# Fitting a minibinder to the surface of NHR-64

The binder described here covers a patch of the nuclear hormone receptor NHR-64, from Rhabditida nematodes. There, a target helix displays leucines and a phenylalanine beside acidic side chains, with a loop running nearby.

Target sequence: MTLEEKEEVSTSTSQSPQSSSFENVFCAICGDRATGKHYGAMSCDGCKGFFRRTIRKRHSYVCRFGEKCQVDKAKRNSCRKCRFDVCLRKGMRRDAVQTERDRIRPANPLSNGSNGGIVPDDPLLDTLIRAEASTRGLRTTVITKTAEARKQATTNDVTDSMNQQLTLMVEWAKVLEGFQRVDNITQVALLRHFSAQHLVMCAAFRSIHLSDAVWLTNETCLHKDSPKIPDMNRVAERIIDQVTNPMRSLHMNEIEYIALKAIAFFDPLAKGITSESYSDVEEMRQRILESFERHVRYVSPYKDMPLRFANLLLLLPPMLAISRDLVEDVQLAKLFGLASIDNLMLELMLPNEGKNTTDKTSPPIMCHQ

Starting binder sequence: MELTDRQVEKVARWPPPQELYRIMREHGEDVDEEDIKEDVRKIGRVLKAHPELRARLARAYERQNR

The predicted pose of the binder on its target:
């Protein structure tokens, strides 16, 4: 192996540890307007409050990305782990929080990076957060490995990642009350309708802190500008340009992602939903939309975008368009033997092609009707 | 094997394997040329088994390269 030391030496030599040019005007952590030296570093009220709350409440964060997230005014709430690490790296001290008394005196009560710690009670949103957490083990493993990858994914790497993500999708759906309440035919219809959108959404959000690549769950990536095998629908490039980059520009956080994912899943217009389940699916989507809108207005770390809720929902059309072309790419890979397609992928993404193997995968009890 | 005409046009645009390998190496990809060659062999076996599809692809390729 070549020398790890020379990479670290180059980094320390070529990188300004903290340009002293920011001391009088800008937050050393995120580049927002500084309000003074807080806990040992020039910082904005948002990073001041964030650091204080983290220390006093003993919060422990986990990065769901590569632990190298960019922290600037626009993205500082995208990863609390990385924000906290930058606070420490720029000189904020835990013991300085102890010497500032418990009295809260905001220089600006509506500081940009501090939501005041007020989170509306929302049992539905909490349920969605817990559902995401129930699958976190595999996502955490992938996130801790993605910062190193320059390996182009093989076709097998792509299909292995898809199968893993579809397995997680099924486990995620099974813990949702709205999914549990509908009949088995509708459950299958929702999963089939959502499967390719799930793959696009997860890949896009997993890659939000990366430039020009889509991270897969197996330590490989698909680079935006590299040719693909085959280059049929340019799915990776379109995920980056039409979904990941907009997500990054909106500073989409995990709670917004979780809610948007559930909205896409509970689609009352999904093909194959029974008439008995239609109103239950529609009602669930409506409840999630209301919770999501409320969350965006009251607790969004990026505050007062007048149309933020609408702009988040507008991520759905390109995701659906890309997901249709992803299905075509999988179909072609299967037809030409370029990838081994597992039964789960056949049932969820290609249900009409697996007629002799999985075309009747309705739950066994129900499909014998 | 039934592909739509649109799908046939897309498959016919696939670059030759040596060109694909060279382009991927130029972008700094860690790509094994033998994996690309194996994929081309897999496609060739499918086309041998489906001469109608092979003929459709040949016509599409010729139109695209006039």

The binder has 66 residues, so every three-digit residue number below belongs to the target. All structures and binding effects here come from computer prediction, not from experiments at the bench.

## Step 1: p.Gln7Leu + p.Glu34Ser

Gln7, in the binder's first helix, hydrogen-bonds to and rests against target Glu328, while loop residue Glu34 makes no consistent contact. If we swap in leucine and serine, does the binder hold on any differently?

Result: Yes, its predicted hold is far weaker, and the starting design stays. The variant has no reliable placement on the target. Leucine cannot make the hydrogen bond, which may matter in this starting arrangement, but either substitution could be responsible.

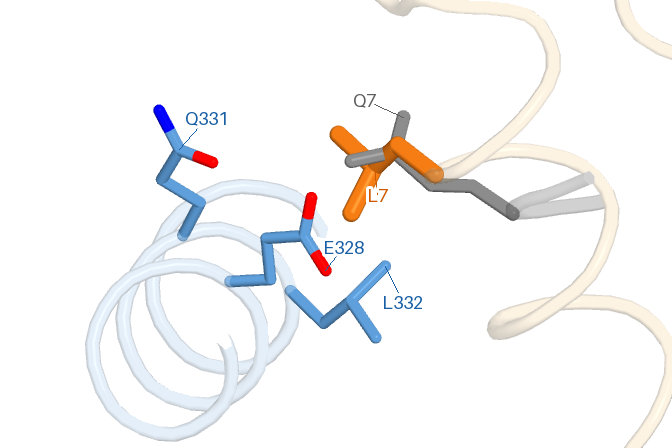
The p.Gln7Leu site, with the old side chain gray, the new one orange, and target Glu328, Gln331 and Leu332 blue. These views use one predicted model apiece and draw its polar contacts as dashes; some don't hold up in repeat predictions, and the text doesn't count them.

## Step 2: p.Gln7Leu + p.Asp30Thr

Gln7, the partner of Glu328, again becomes leucine, now alongside a change at Asp30, a loop residue with no regular target contact. Would this pair bind any differently from the best design so far?

Result: Yes, it is predicted to bind much more weakly and is dropped. Again, no trustworthy pose emerges. The shared leucine is the likelier cause, at least in the starting design.

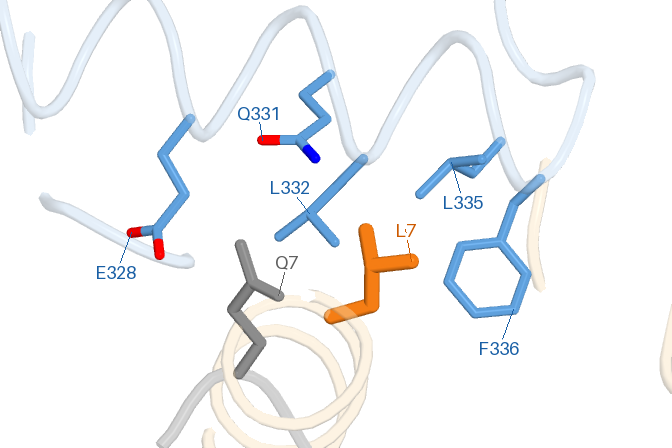
The p.Gln7Leu variant laid onto the earlier pose, near target Glu328, Gln331, Leu332, Leu335 and Phe336.

## Step 3: p.Leu20Ala + p.Lys37Pro

Leu20, in helix 2, leans on target Pro227 and Ile229, while loop residue Lys37 has no steady partner. Is weaker binding expected with alanine and proline in their places?

Result: No, better binding is predicted, and both substitutions carry forward. Neither new residue contacts the target consistently, but the binder shifts. Its Ile23 and Met24 leave Pro227, and Glu29 leaves Gln152. Trimming Leu20 may allow a better seating, or proline may stiffen the loop.

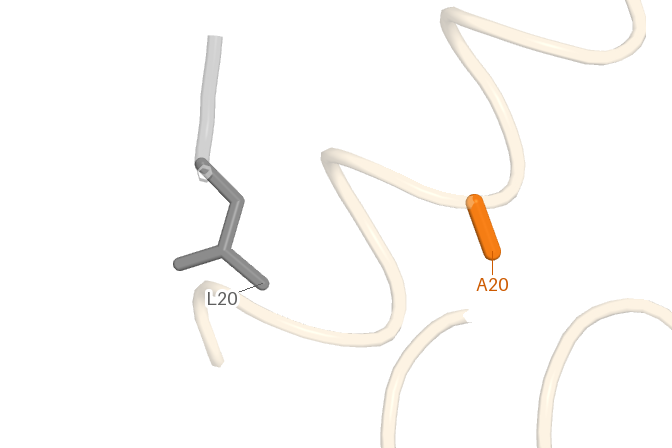
The p.Leu20Ala site with the old binder laid onto the new pose, and no target residue near enough to draw.

## Step 4: p.Pro17Phe + p.His27Gly

In the shifted pose, neither Pro17 in helix 2 nor His27 in a loop keeps in touch with the target. Could phenylalanine and glycine give the target a stronger partner?

Result: Yes, a stronger partner is predicted, and this becomes the best design so far. The new residues also lack lasting contacts. Elsewhere, binder Val11 gains Met232 and Ile43 loses Leu338. These contacts do not clearly explain the improvement.

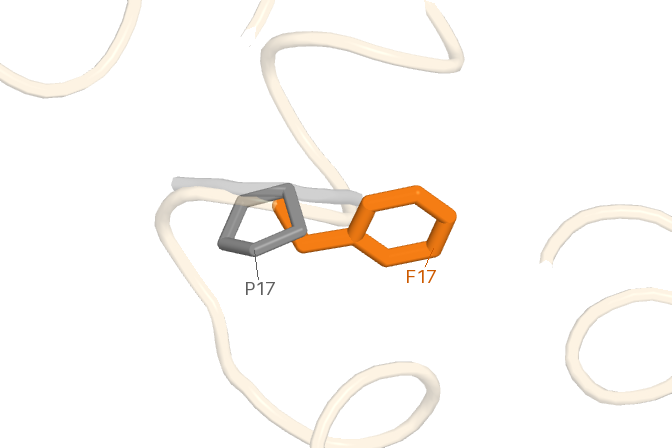
The p.Pro17Phe site, with no target residue close enough to show.

## Step 5: p.Leu3Tyr + p.Gln7Ser

Leu3, in the binder's opening loop, lies against target Leu335, and Gln7 now hydrogen-bonds to Glu328 and Gln331. Would you expect tyrosine and serine to help engagement?

Result: No, they are expected to hinder it badly and are discarded. Tyr3 still meets Leu335, but Ser7 reaches only Glu328, and binder Arg6 loses its salt bridge to that glutamate. Serine may be too short to sustain this polar network, or the bulky tyrosine may disturb it.

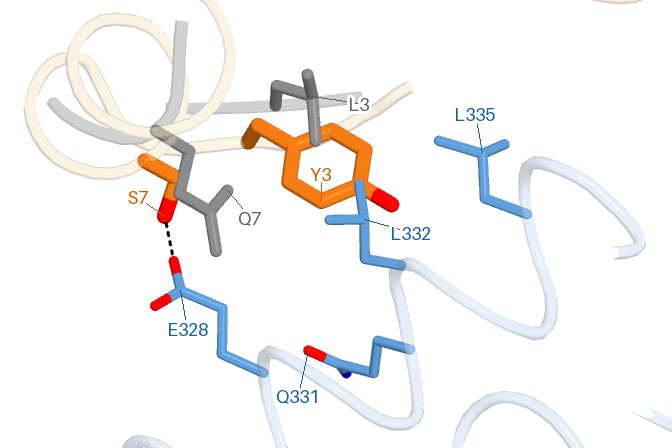
The p.Leu3Tyr + p.Gln7Ser sites beside target Glu328, Gln331, Leu332 and Leu335.

## Step 6: p.Val11Met + p.Val46Phe

Val11 in helix 1 nestles among target Met232, Leu332 and Phe336, and Val46 in helix 3 also touches Phe336. If we swap in larger side chains, does the hold change?

Result: Yes, the modelled hold weakens, so both valines stay. Met11 misses Met232, Phe46 adds Leu335, and binder Trp14 loses Leu338. Lys10 gains a salt bridge to Asp325 and Lys42 a hydrogen bond to the backbone of Gly337, but these do not compensate. The extra bulk may spoil the fit around Phe336.

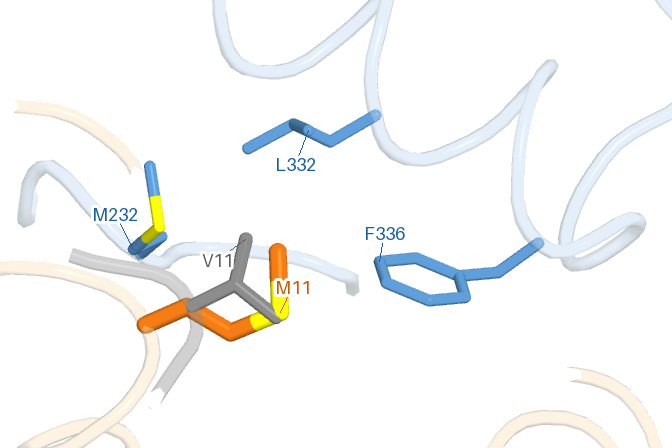
The p.Val11Met site among target Met232, Leu332 and Phe336.

## Step 7: p.Met1Asn + p.Gln7Leu

Met1, at the binder's tip, rests on target Leu335, while Gln7 hydrogen-bonds to Glu328 and Gln331. Would asparagine and leucine leave the binder binding any differently?

Result: Yes, it is predicted to bind more strongly, and both are kept. Asn1 only grazes Glu353, but Leu7 settles against Met232, Glu328 and Leu332. Binder Lys10 gains a salt bridge to Asp325 and Leu53 reaches Leu335, while Val11 gives up Met232.

The same leucine fares badly in steps 1 and 2. The shifted pose may now offer it a greasy niche worth more than glutamine's hydrogen bonds, although its companion substitution also differs.

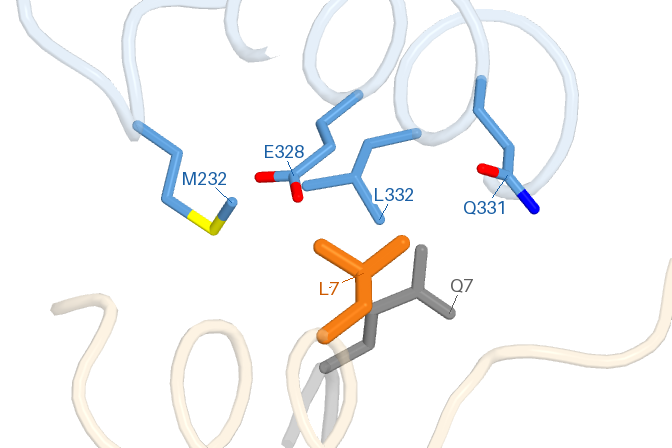
The p.Gln7Leu site with target Met232, Glu328, Gln331 and Leu332.

## Step 8: p.Ile43Leu + p.Leu57Phe

Ile43 in helix 3 presses on target Phe336, which Leu57 in helix 4 just brushes. Would weaker binding be expected with leucine and phenylalanine here?

Result: Yes, far weaker binding is predicted, and the step 7 design stands. Both new residues touch Phe336, and Phe57 also meets Leu335, but binder Trp14 loses its contact with Phe336. Reshaping the side chains around that ring may displace the tryptophan.

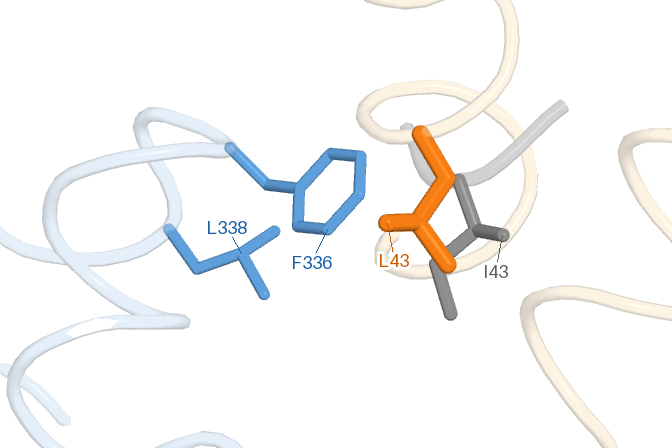
The p.Ile43Leu site next to target Phe336 and Leu338.

## Step 9: p.Ile43Leu + p.Leu53Phe

Ile43, against Phe336, again becomes leucine, and Leu53, which touches Leu335 from helix 4, becomes phenylalanine. Does this give the target a stronger partner?

Result: No, the computed partner is much weaker and is set aside. Phe53 keeps Leu335, but Leu43 leaves Phe336 and only skims Leu338. Trp14 again loses Phe336. The repeat suggests that isoleucine's shape, branched close to the backbone, matters here, though both variants also add a phenylalanine.

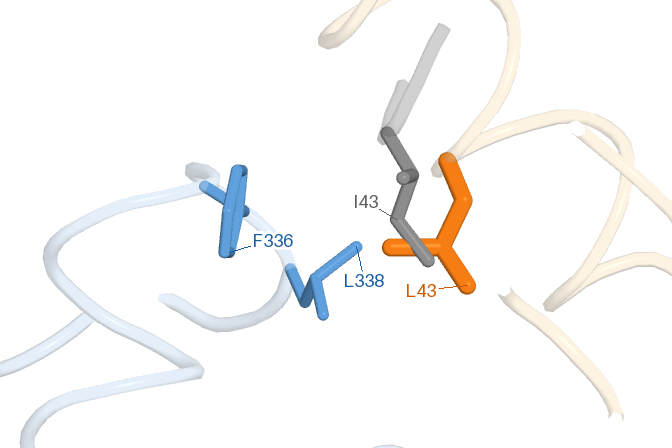
Target Phe336 and Leu338 beside p.Ile43Leu in this variant.

## Step 10: p.Leu3Tyr + p.Leu7His

Leu3 covers target Leu335, and Leu7 sits against Met232, Glu328 and Leu332. Would you expect rings with polar groups to help at these positions?

Result: No, predicted engagement suffers greatly, and the leucines remain. Tyr3 and His7 make only glancing contact with Glu328 and Gln331. Binder Trp14 gains Leu332, but Lys10 loses its bridge to Asp325. Flat, more polar rings probably fit this nonpolar surface less well than leucines do.

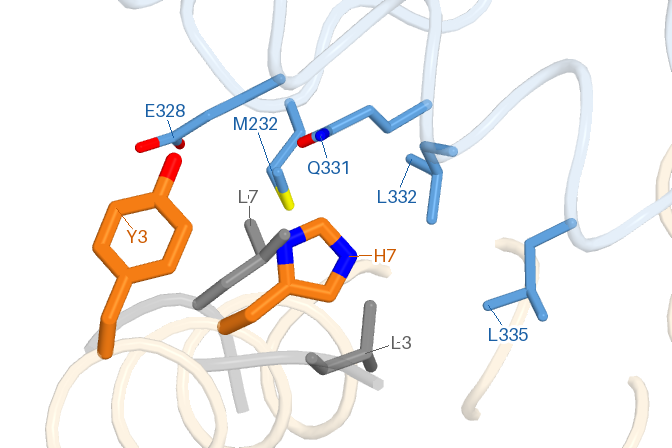
The p.Leu3Tyr + p.Leu7His sites with target Met232, Glu328, Gln331, Leu332 and Leu335.

## Step 11: p.Lys10Ser + p.Asp39Gln

Lys10 in helix 1 lies along target Met232, hydrogen-bonds to Asn233, and forms salt bridges with Asp325 and Glu328. Asp39 in helix 3 scarcely reaches Leu338. What do serine and glutamine do to computed affinity?

Result: They sharply reduce predicted affinity and are not kept. Gln39 makes fuller contact with Leu338, but Ser10 retains only Met232. The likely cost is the loss of lysine's reach and positive charge beside the target's acidic residues.

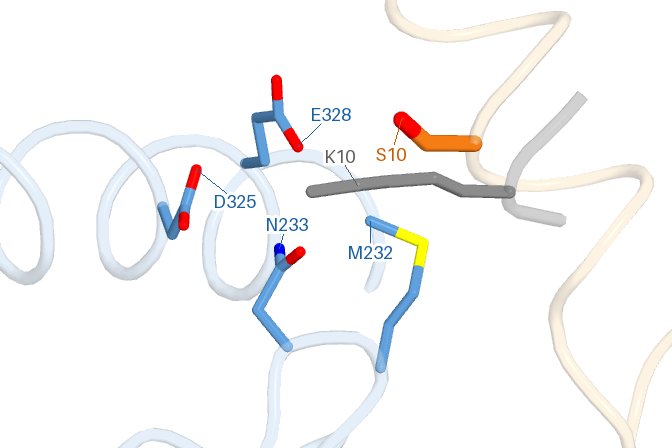
The p.Lys10Ser site facing target Met232, Asn233, Asp325 and Glu328.

## Step 12: p.Val11Ala + p.Asp39Lys

Val11 fits against target Leu332 and Phe336, while Asp39 sits at the fringe of Leu338. If we swap in alanine and lysine, does the binder hold on differently?

Result: Yes, it is predicted to lose some hold, so the best design so far is unchanged. Lys39 rests on Leu338, but Ala11 touches Leu332 without reaching Phe336. Together with step 6, this hints that position 11 needs something valine-sized, though neither step isolates it.

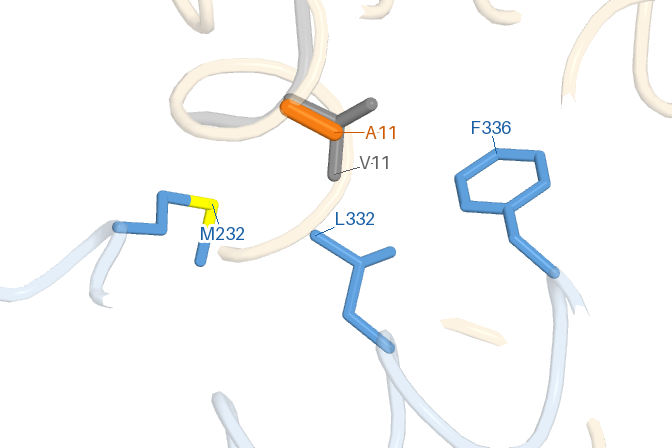
The p.Val11Ala site near target Met232, Leu332 and Phe336.

## Step 13: p.Val11Pro + p.Val46Ile

Both binder valines contact target Phe336, and Val11 also meets Leu332. Would proline and isoleucine leave binding any different?

Result: Yes, modelled binding is far weaker, and the pair is rejected. There is no dependable pose from which to read contacts. Proline lacks the backbone hydrogen that a helix uses for bonding, so it may distort helix 1. The larger Ile46 could also contribute.

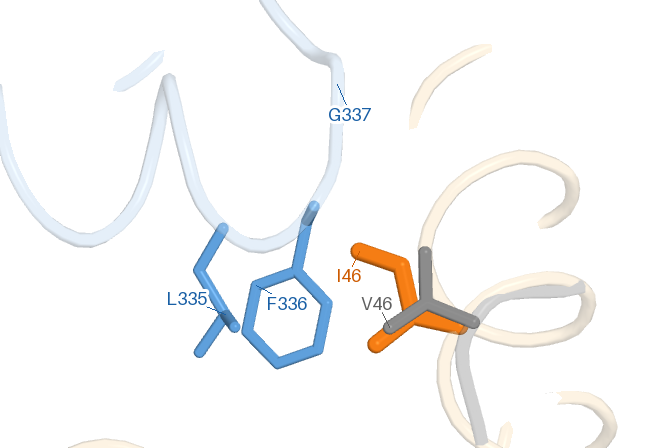
The p.Val46Ile variant laid onto the earlier pose, beside target Leu335, Phe336 and Gly337.

## Step 14: p.Leu3Gln + p.Leu7Gln

Glutamine replaces Leu3, which lies on target Leu335, and Leu7, which meets Met232, Glu328 and Leu332. Does the target get a stronger partner?

Result: No, a far weaker one is predicted, and both leucines stay. Gln3 finds no stable contact. Gln7 touches Glu328 and hydrogen-bonds to Gln331, but misses Met232 and Leu332. The hydrogen bond apparently cannot repay the lost hydrophobic contact.

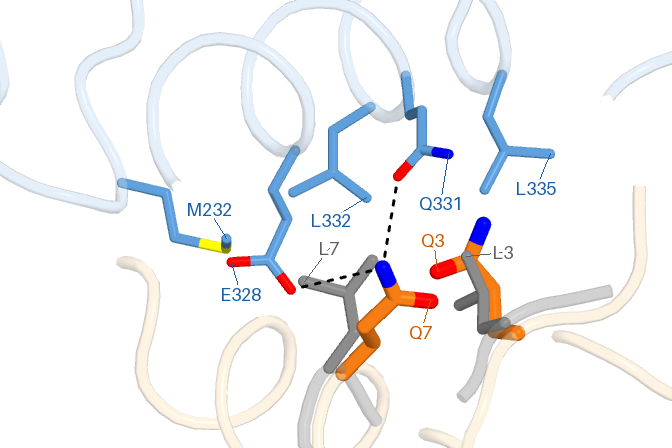
The p.Leu3Gln + p.Leu7Gln sites with target Met232, Glu328, Gln331, Leu332 and Leu335.

## What this target wants from a binder

The best design overall comes from step 7 and is predicted to bind far better than the start, with a confidently modelled interface. It carries p.Met1Asn + p.Gln7Leu + p.Pro17Phe + p.Leu20Ala + p.His27Gly + p.Lys37Pro.

Final binder sequence: NELTDRLVEKVARWPPFQEAYRIMREGGEDVDEEDIPEDVRKIGRVLKAHPELRARLARAYERQNR

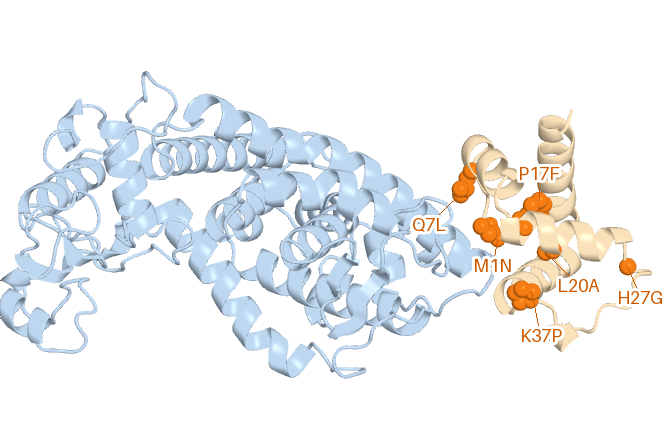
The whole final complex, with the target pale blue, the binder pale orange, and side chains that differ from the start as orange spheres.

The predictions favor aliphatic side chains over the target's hydrophobic patch: Leu3 and Leu53 on Leu335, Leu7 against Met232 and Leu332, and Val11, Ile43 and Val46 around Phe336. Binder Trp14 adds a broad ring spanning Pro230, Met232 and Phe336, while Lys42 lies along Leu338.

At the acidic edge, they favor long, positive side chains, with Arg6 pairing with Glu328 and Lys10 with Asp325 and Glu328. Positions outside the final interface matter too, and Leu7 appears in an improved design only after the pose has shifted.

The predictions disfavor variants with polar replacements for Leu3 and Leu7, a short neutral residue at 10, a smaller, larger or helix-breaking residue at 11, leucine at 43, or phenylalanine at 46, 53 or 57. Because the substitutions come in pairs, each of these single-position preferences remains an inference.